User: The target here is a DUF982 domain-containing protein from unclassified Mesorhizobium, and the binder is an 85-residue minibinder. These are the two starting sequences.
Target: MNAEDFSSPVFVRRSIYMVQEIANLADAIDFLNDWPEDQQDLIHLAALRACLDACDGQKPLSAARHAFLDFAKHSEILEDPMSAMKWIAACKKARA
Binder, the first parent sequence: MEEREPILVYFNVKGRDESKPDKNFWILIPVSKLEEEGFFEDLLKEIRKELGGTVGYIYPVGEVVKSEEELEKAFEKFKKEIEKQ

Folding the sequences together gives this model.
């Protein structure tokens, strides 16, 4: 199974300082499988099913990404990447 | 001009086996946190929770780390570099 890149990454908060990049179906499925079992509700299931269906070619990647976004919003872990994009560019310049 | 942008740290945790993807993390460090005692120890604890795989990078120090000892060395170096700023 090949990893398929989302049109843009989804960023989710893991802790107060740490944000994980979810860039593709493999990342999303792994994250959803690690989600606490007592919090795996219908929205979690819908996201997992959409991502698995996209892996099987039964749904577009965009549908899987959208379902994962809904899960992240519902779980209150979705991060806004806009301010981080400028900082990422600055860090890459410093490395060069 | 006095507000410094937050420091963004990237690190990659390798998957435990070929069936697991790498995990990519971005750590956004507010400038106010650079001066707090215990901040880097708390951050290291958070990264250790993710060490089910091998840590691949700690940017911006640019080191590839493959063990707990190397991770600690990289964080000490990172703390020194941040303190210079």
């Amino acid at each position: 199974m090949n990893a398929e890149d989302f049109s843009s990454p989804v960023f989710v908060r893991r802790s107060i300082y740490m944000v994980q990049e979810i860039a593709n179906l493999a990342d999303a499925i792994d994250f959803l499988n690690d989600w606490p079992e007592d919090q795996q509700d219908l929205i979690h299931l819908a996201a997992l099913r959409a991502c698995l269906d996209a892996c099987d070619g039964q749904k577009p990647l965009s549908a899987a990404r959208h379902a994962f976004l809904d899960f992240a919003k519902h779980s209150e872990i979705l991060e806004d990447p806009m301010s981080a994009m400028k900082w990422i560019a600055a860090c890459k310049k410093a490395r060069a | 001009m006095e507000e410094r942008e937050p420091i963004l740290v990237y690190f990659n945790v390798k998957g435990r086996d070929e069936s697991k993807p790498d995990k990519n993390f971005w750590i956004l460090i507010p400038v106010s946190k650079l001066e707090e005692e215990g901040f880097f120890e708390d951050l290291l604890k958070e990264i250790r929770k993710e060490l089910g795989g091998t840590v691949g990078y700690i940017y911006p120090v640019g080191e590839v780390v493959k063990s707990e000892e190397e991770l600690e060395k990289a964080f000490e170096k990172f703390k020194k570099e941040i303190e210079k700023q």
What does the site on the target look like?

Model: It has two characters. One part is greasy: F11, Y17, M18, M82, M85, W87, I88 and C91. The other is charged, with acidic D5, E21, D27, D30 and D34, and basic R14 and K92. In the starting model, the binder lays its strand 2 along the target's strand, with backbone hydrogen bonds to Y17, V19 and E21, while its helix 2 covers R14, S15 and M18. All of this is computed: the structures and the shifts in binding alike come from modelling, and none has been tested at the bench.

User: Start with I27V/E50F/F75M. Is this mutant predicted to be the better binder?

Model: No, it is predicted worse, so the parent sequence stays. In the parent, I27 on strand 2 packs against target Y17 and M18, E50 on helix 2 pairs with R14 and rests on M18, and F75 on helix 3 has no steady contact. The model settles on no clear pose for the mutant, so its new contacts can't be read. One likely cost is the E50–R14 charge pair, which phenylalanine cannot form.

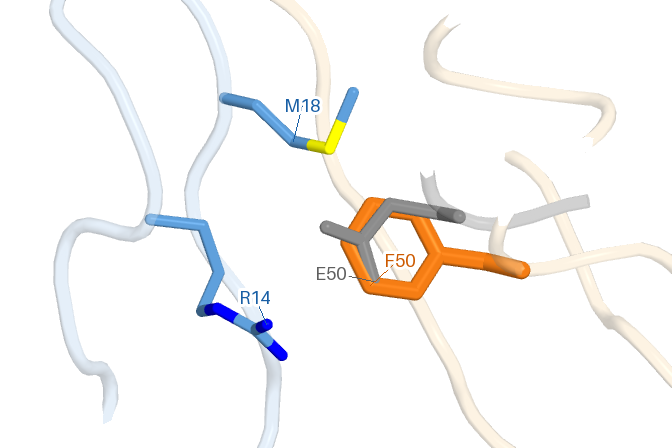
Close-up of E50F beside target residues R14 and M18, with the old side chain in gray, the new one in orange and the target in blue. Dashes in these pictures mark polar contacts in a single prediction; the text counts only contacts that most of the models share.

User: In what direction, if any, would N24S/F25M/K33I/E46Y move binding to the target?

Model: Downward, by prediction, and the parent sequence is kept. N24 bonds to target E21 through its backbone, F25 covers R14, M18 and Q20, K33 lies against Y17, and E46 hydrogen-bonds to S15. The mutant's pose is too uncertain to show what replaces these. F25M gives up an aromatic ring, and E46Y a negative charge, in a well-used part of the interface; either may contribute.

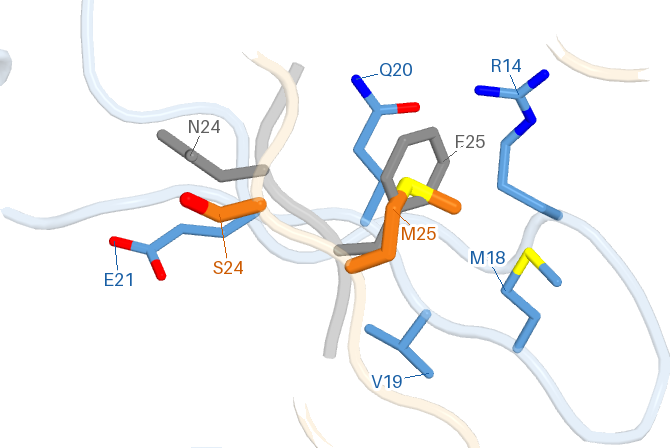
Close-up of F25M and N24S with target residues R14, M18, V19, Q20 and E21.

User: Next is P6F/E50F/F75M. Does this mutant bind the target less well than the parent sequence?

Model: No, it is predicted to bind better, and it becomes the new parent sequence. P6 on strand 1 only grazes target W87, whereas F6 packs against I88 and C91. F50 loses the charge pair but still covers R14 and M18, and M75 reaches F11. The pose also shifts, bringing E68 onto M85 and K79 into a salt bridge with E21. E50F and F75M were both in the first mutant too, so P6F, a large greasy side chain meeting a greasy patch, probably matters here. That comparison isn't clean, though, because the first mutant also carried I27V.

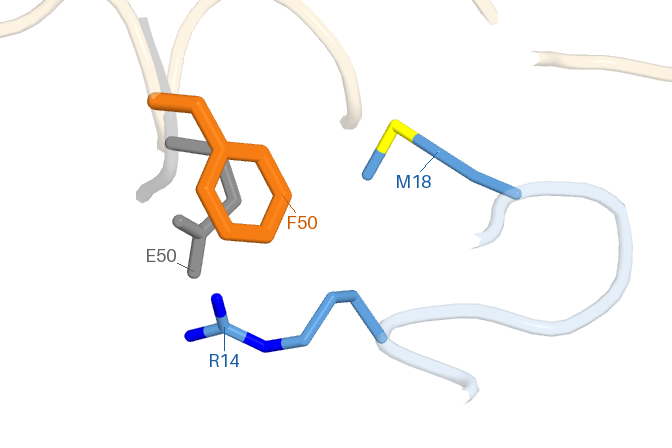
Close-up of E50F, here alongside P6F and F75M, with target residues R14 and M18.

User: Would F25W/E46K/K79R make the binder better?

Model: Probably not; it looks far worse in the predictions, and the parent sequence stands. F25 packs on target M18 and Q20, E46 bonds to S15, and K79 pairs with E21. No reliable pose emerges for the mutant. K79R keeps its positive charge, so E46K is a more natural suspect: it puts a positive charge next to S15, whose neighbor in the target is the positive R14. F25W may matter as well.

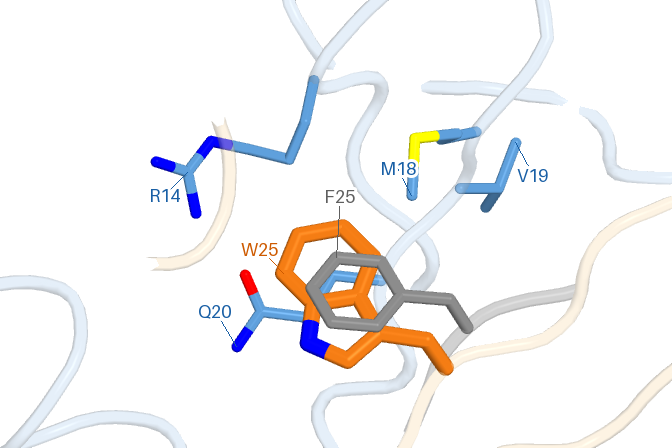
Close-up of F25W with target residues R14, M18, V19 and Q20.

User: Does E3L/P21N/K23Y/K79E disrupt the binder's association with the target?

Model: Yes, association is predicted to be badly disrupted, and the edits are dropped. E3 has no steady contact, P21 sits on target A26 and D30, K23 pairs with D34, and K79 pairs with E21. The mutant's pose is unresolved, but the charges suggest a reason: K79E sets a negative side chain against negative E21, and K23Y removes a positive one from an acidic patch.

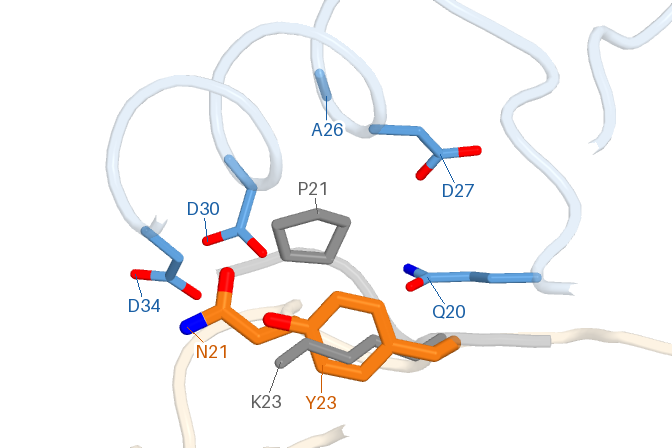
Close-up of P21N and K23Y, with the mutant laid onto the parent's pose, near target residues Q20, A26, D27, D30 and D34.

User: Does P60K/E68P/L71I weaken the interaction between the binder and the target?

Model: No, the interaction is predicted to tighten, and this mutant becomes the parent sequence. Position 60 touches nothing steadily before or after. On helix 3, P68 covers target M82 and M85 just as E68 did, while I71 packs on M85 where L71 only brushed A84. F6 also gains M85, though F11 lets go of M18. Removing a charge from beside two methionines probably suits this greasy surface, but the three edits can't be separated.

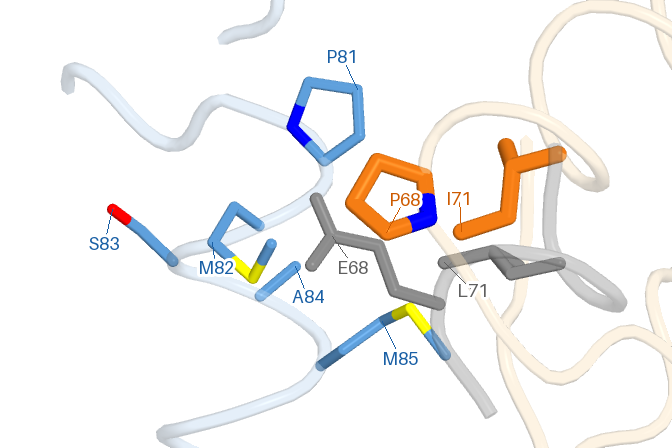
Close-up of E68P and L71I with target residues P81, M82, S83, A84 and M85.

User: Is the P68Q/I71R mutant predicted to be the better binder?

Model: No, it is predicted far worse, and the parent sequence is unchanged. P68 loses target M82 and M85, I71 loses M85, and neither Q68 nor R71 finds a steady replacement. The pose moves: F11 regains M18 and W26 gains I88, but F6 comes off M85 and I88, and M75 off F11. The likely reason is that polar and charged side chains are poor partners for this greasy patch.

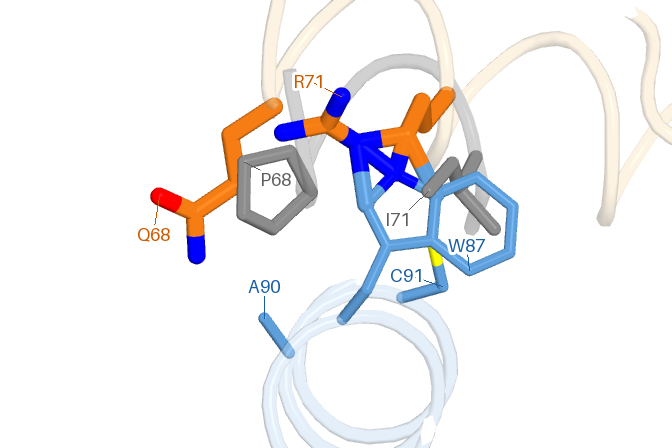
Close-up of I71R and P68Q, with the old binder laid onto the new pose, near target residues W87, A90 and C91.

User: In what direction, if any, would F6L/W26Y/I47V move binding?

Model: Downward, by prediction, so the parent sequence remains. L6 only skims target M85 and I88, where F6 packed firmly. Y26 still covers F11 and keeps its backbone bond to V19, but the hydrogen bond from W26 to E21 is gone. V47 grazes M18 much as I47 did, and K23 gains a salt bridge with D30. The smaller side chain at 6 and the lost bond at 26 are both plausible causes.

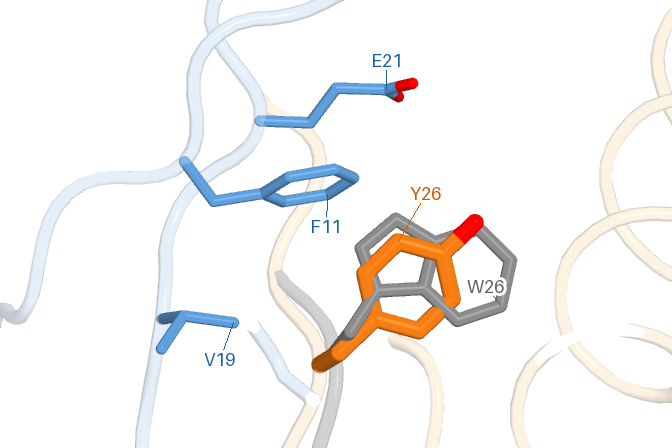
Close-up of W26Y with target residues F11, V19 and E21.

User: Does the F6M/F50Y/S67R mutant bind the target less well than the parent sequence?

Model: Yes, it is predicted to bind less well, and the parent sequence is kept. M6 holds target I88 but loses M85. Y50 covers R14 and M18 just as F50 did, and R67 gives up a slight touch on M85. Elsewhere F11 gains M18 while P30 loses Y17. Methionine lacks the aromatic ring of phenylalanine, which may count at position 6, but the contact changes are small and don't settle the matter.

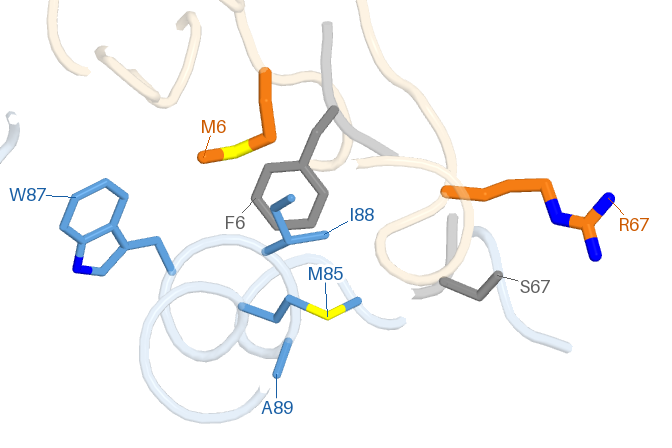
Close-up of F6M and S67R with target residues M85, W87, I88 and A89.

User: Would P21Q/I27V/I29A/E72L make the binder better?

Model: Probably, yes; it is predicted to bind better and becomes the parent sequence. Q21 swaps target A26 and D30 for N2. V27 keeps Y17 and M18, A29 now packs on Y17, and L72 lands on M82, where E72 had no steady partner. The pose shifts, and K23 now pairs with both D27 and D30. In exchange, F6 loses M85, K20 loses D30 and P68 loses M82. Greasy L72 against M82 is a sensible match, though the credit belongs to the set.

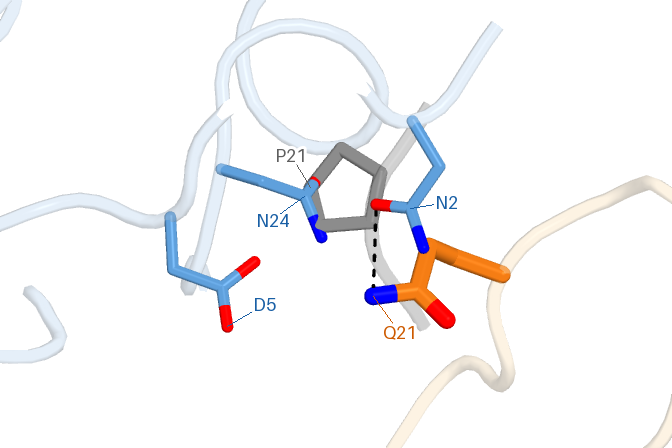
Close-up of P21Q, with the old binder laid onto the new pose, near target residues N2, D5 and N24.

User: Does Q21K/F40I disrupt the association?

Model: No, association is predicted to be promoted, and this mutant becomes the parent sequence. Q21 rests on target N2, while K21 forms a salt bridge with D5. Position 40, on helix 2, has no steady target contact with either residue. The new pairing of opposite charges is the likeliest reason, though F40I could still act indirectly.

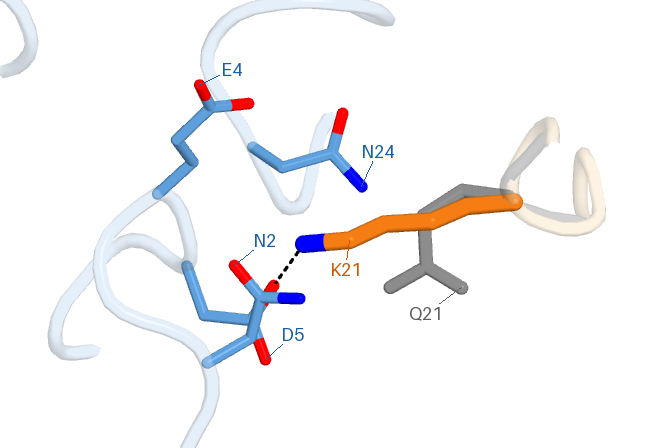
Close-up of Q21K with target residues N2, E4, D5 and N24.

User: Does N24H/L43R/E46P weaken the interaction?

Model: Yes, it is predicted to weaken it severely, and the parent sequence stays. N24 packs on target E21 and bonds to it through its backbone, L43 packs on M18, and E46 bonds to S15. The mutant has no dependable pose. L43R puts a charge where a greasy side chain met M18, and E46P removes the polar group that faced S15, so either could hurt.

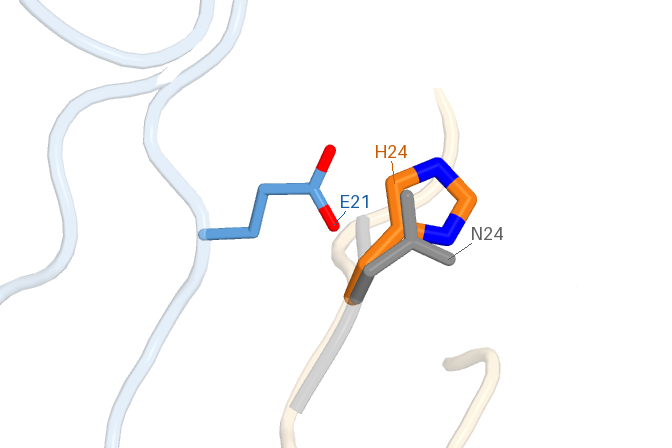
Close-up of N24H with target residue E21.

User: Is the K21N/W26K/A29F mutant predicted to be the better binder?

Model: No, it is predicted far worse, and its edits are not carried forward. K21 pairs with target D5, A29 sits against Y17, and W26 does several jobs: it covers F11 and W87, bonds to E21, and bonds to V19 through its backbone. The model gives no trustworthy pose for the mutant. Lysine can't replace tryptophan's broad aromatic surface, which may be the main loss, but K21N also removes a charge pair.

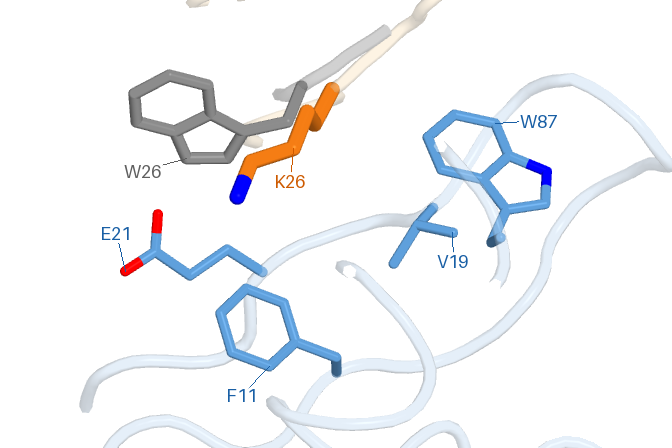
Close-up of W26K with target residues F11, V19, E21 and W87.

User: In what direction, if any, would E3Q/F6R move binding?

Model: Sharply downward, by prediction, so the parent sequence holds. F6 packs on target I88, C91 and K92, while R6 has no steady contact. Position 3 only trades a light touch on K92 for one on A94. The loss spreads: L8 and W26 come off W87, and L28 comes off I88. Arginine is probably a poor fit because it brings a positive charge to a greasy patch beside positive K92.

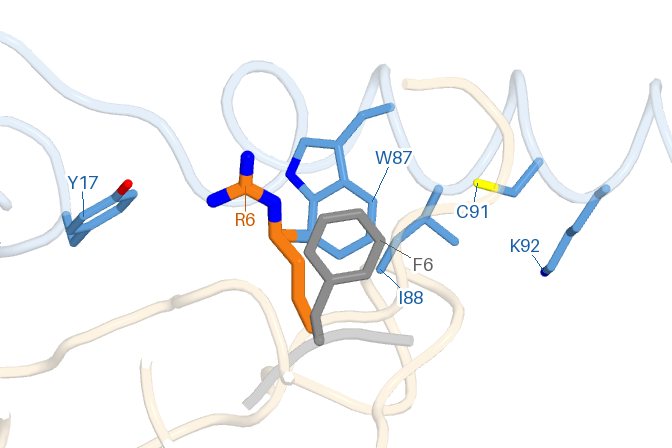
Close-up of F6R with target residues Y17, W87, I88, C91 and K92.

User: Does the K23R/L28Y/I47N/K79F mutant bind less well than the parent sequence?

Model: Yes, far less well by prediction, and the parent sequence is kept. K23 pairs with target D27 and D30, L28 packs on W87, I88 and C91 and bonds to Y17 through its backbone, I47 packs on M18, and K79 pairs with E21. The mutant's pose can't be trusted. K23R keeps its charge, so the likelier problems are K79F, which loses one, and I47N, which sets a polar group against M18. L28Y can't be ruled out.

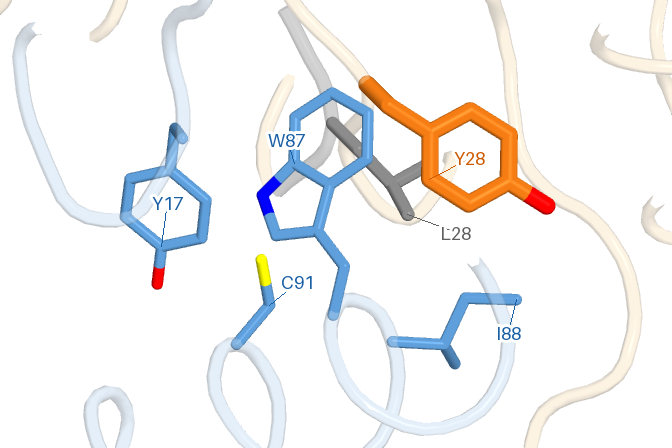
Close-up of L28Y with target residues Y17, W87, I88 and C91.

User: Would D22R/E46K/L72F make the binder better?

Model: Probably not; it looks far worse in the predictions, and the parent sequence stays. F72 covers target P81 as well as M82, and R22 stays as lightly placed near D27 as D22 was. K46, however, only touches S15 where E46 bonded to it. K20 gains D30 and M75 gains F11, but L8 and W26 lose W87, and K21 loses D5. The wider contact at 72 evidently doesn't make up for the rest, and the charge reversal at 46 is one possible cause.

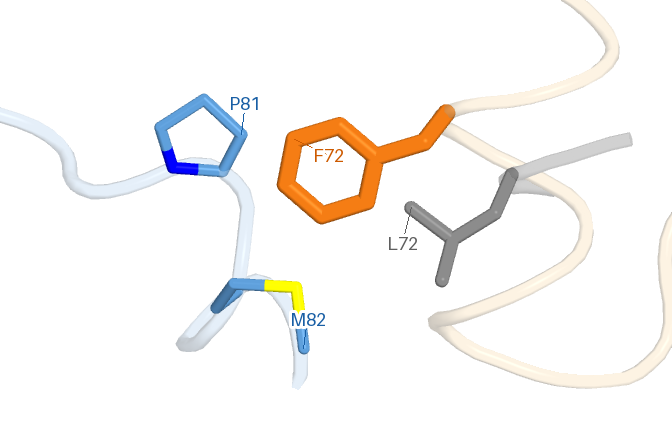
Close-up of L72F with target residues P81 and M82.

User: Does K23F/I47A disrupt the association?

Model: Yes, association is predicted to be strongly disrupted, and the parent sequence is unchanged. K23 pairs with target D27 and D30, and I47 packs on M18. The mutant's pose is unclear. Phenylalanine can't answer two negative charges, and alanine offers M18 less surface; both probably hurt, in unknown shares.

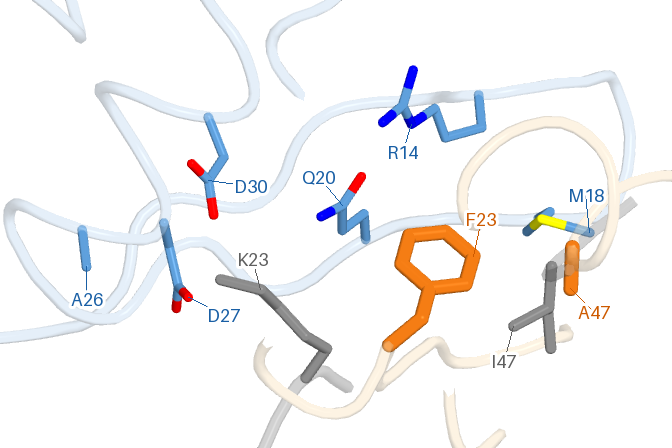
Close-up of K23F and I47A with target residues R14, M18, Q20, A26, D27 and D30.

User: Does E2Y/K21R/F25L weaken the interaction?

Model: Yes, it is predicted to weaken it, and the parent sequence stays. Yet the edited positions look much the same: R21 keeps the salt bridge with target D5, L25 still covers M18 and Q20, and Y2 gives up only a faint touch on K92. Away from the edits, I71 loses W87. The contacts don't fully explain the result, though leucine's lack of an aromatic ring at 25 may play a part.

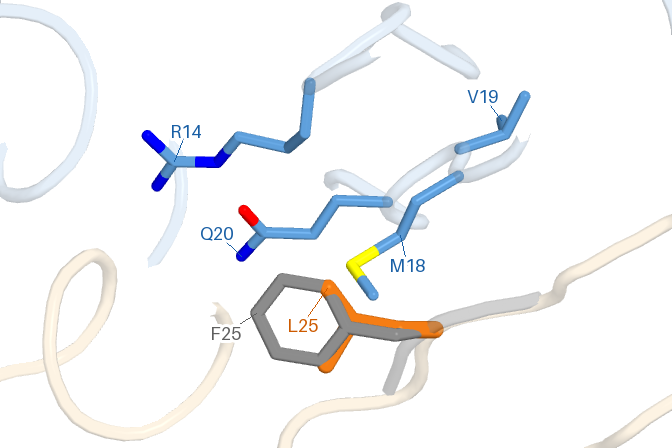
Close-up of F25L with target residues R14, M18, V19 and Q20.

User: Is the K23Q/F25Y/I47E mutant predicted to be the better binder?

Model: No, it is predicted far worse, and the parent sequence stands. There are local gains: Y25 adds target R14 to M18 and Q20, E47 pairs with R14 while still touching M18, and L72 reaches P81. But Q23 only brushes Q20 and D30, L8 and W26 lose W87, and K21 loses D5. Neutral glutamine can't form K23's salt bridges with D27 and D30, which probably outweighs the gain at R14.

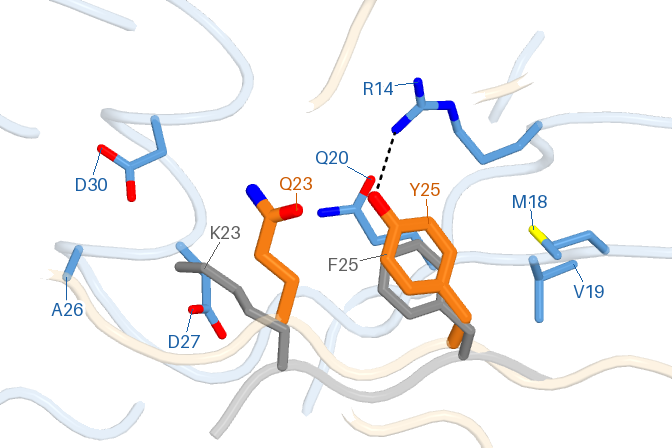
Close-up of F25Y and K23Q with target residues R14, M18, V19, Q20, A26, D27 and D30.

User: Which design is the best overall, then?

Model: It is the parent sequence that came out of Q21K/F40I, predicted to bind far better than the starting design. Compared with the start, it carries P6F, P21K, I27V, I29A, F40I, E50F, P60K, E68P, L71I, E72L and F75M.
Final binder: MEEREFILVYFNVKGRDESKKDKNFWVLAPVSKLEEEGFIEDLLKEIRKFLGGTVGYIYKVGEVVKSPEEILKAMEKFKKEIEKQ

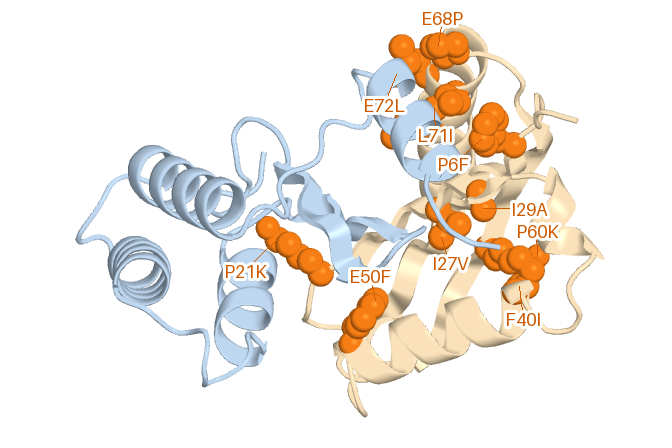
The whole final complex, with the target in pale blue, the binder in pale orange and the side chains that differ from the start as orange spheres.

User: So what does this target want from a binder?

Model: The predictions favor greasy side chains on the greasy surface. At position 6, phenylalanine suits the patch around target I88 and C91; leucine and methionine came with weaker predictions, and arginine with a much weaker one. L28, P68, I71, L72 and M75 extend that cover over W87 and the M82–M85 stretch, and polar replacements at 68 and 71 are best avoided. L43, I47 and F50 do the same around M18.

On strand 2, the predictions favor keeping F25 and W26, since every mutant that changed either one fell. W26 combines aromatic cover of F11 and W87 with a hydrogen bond to E21.

Charge should answer charge. Lysine suits positions 21, 23 and 79, facing D5, D27 with D30, and E21. Avoid a negative side chain at 79, and be wary of neutral ones at 23. Even arginine appeared only in weaker mutants at these three positions, though always with other edits. At 46, glutamate facing S15 is the safe choice: tyrosine, lysine and proline all came with losses.

Most of this rests on edits made in groups, so each position's share remains uncertain, and whether the final design really binds is still unknown.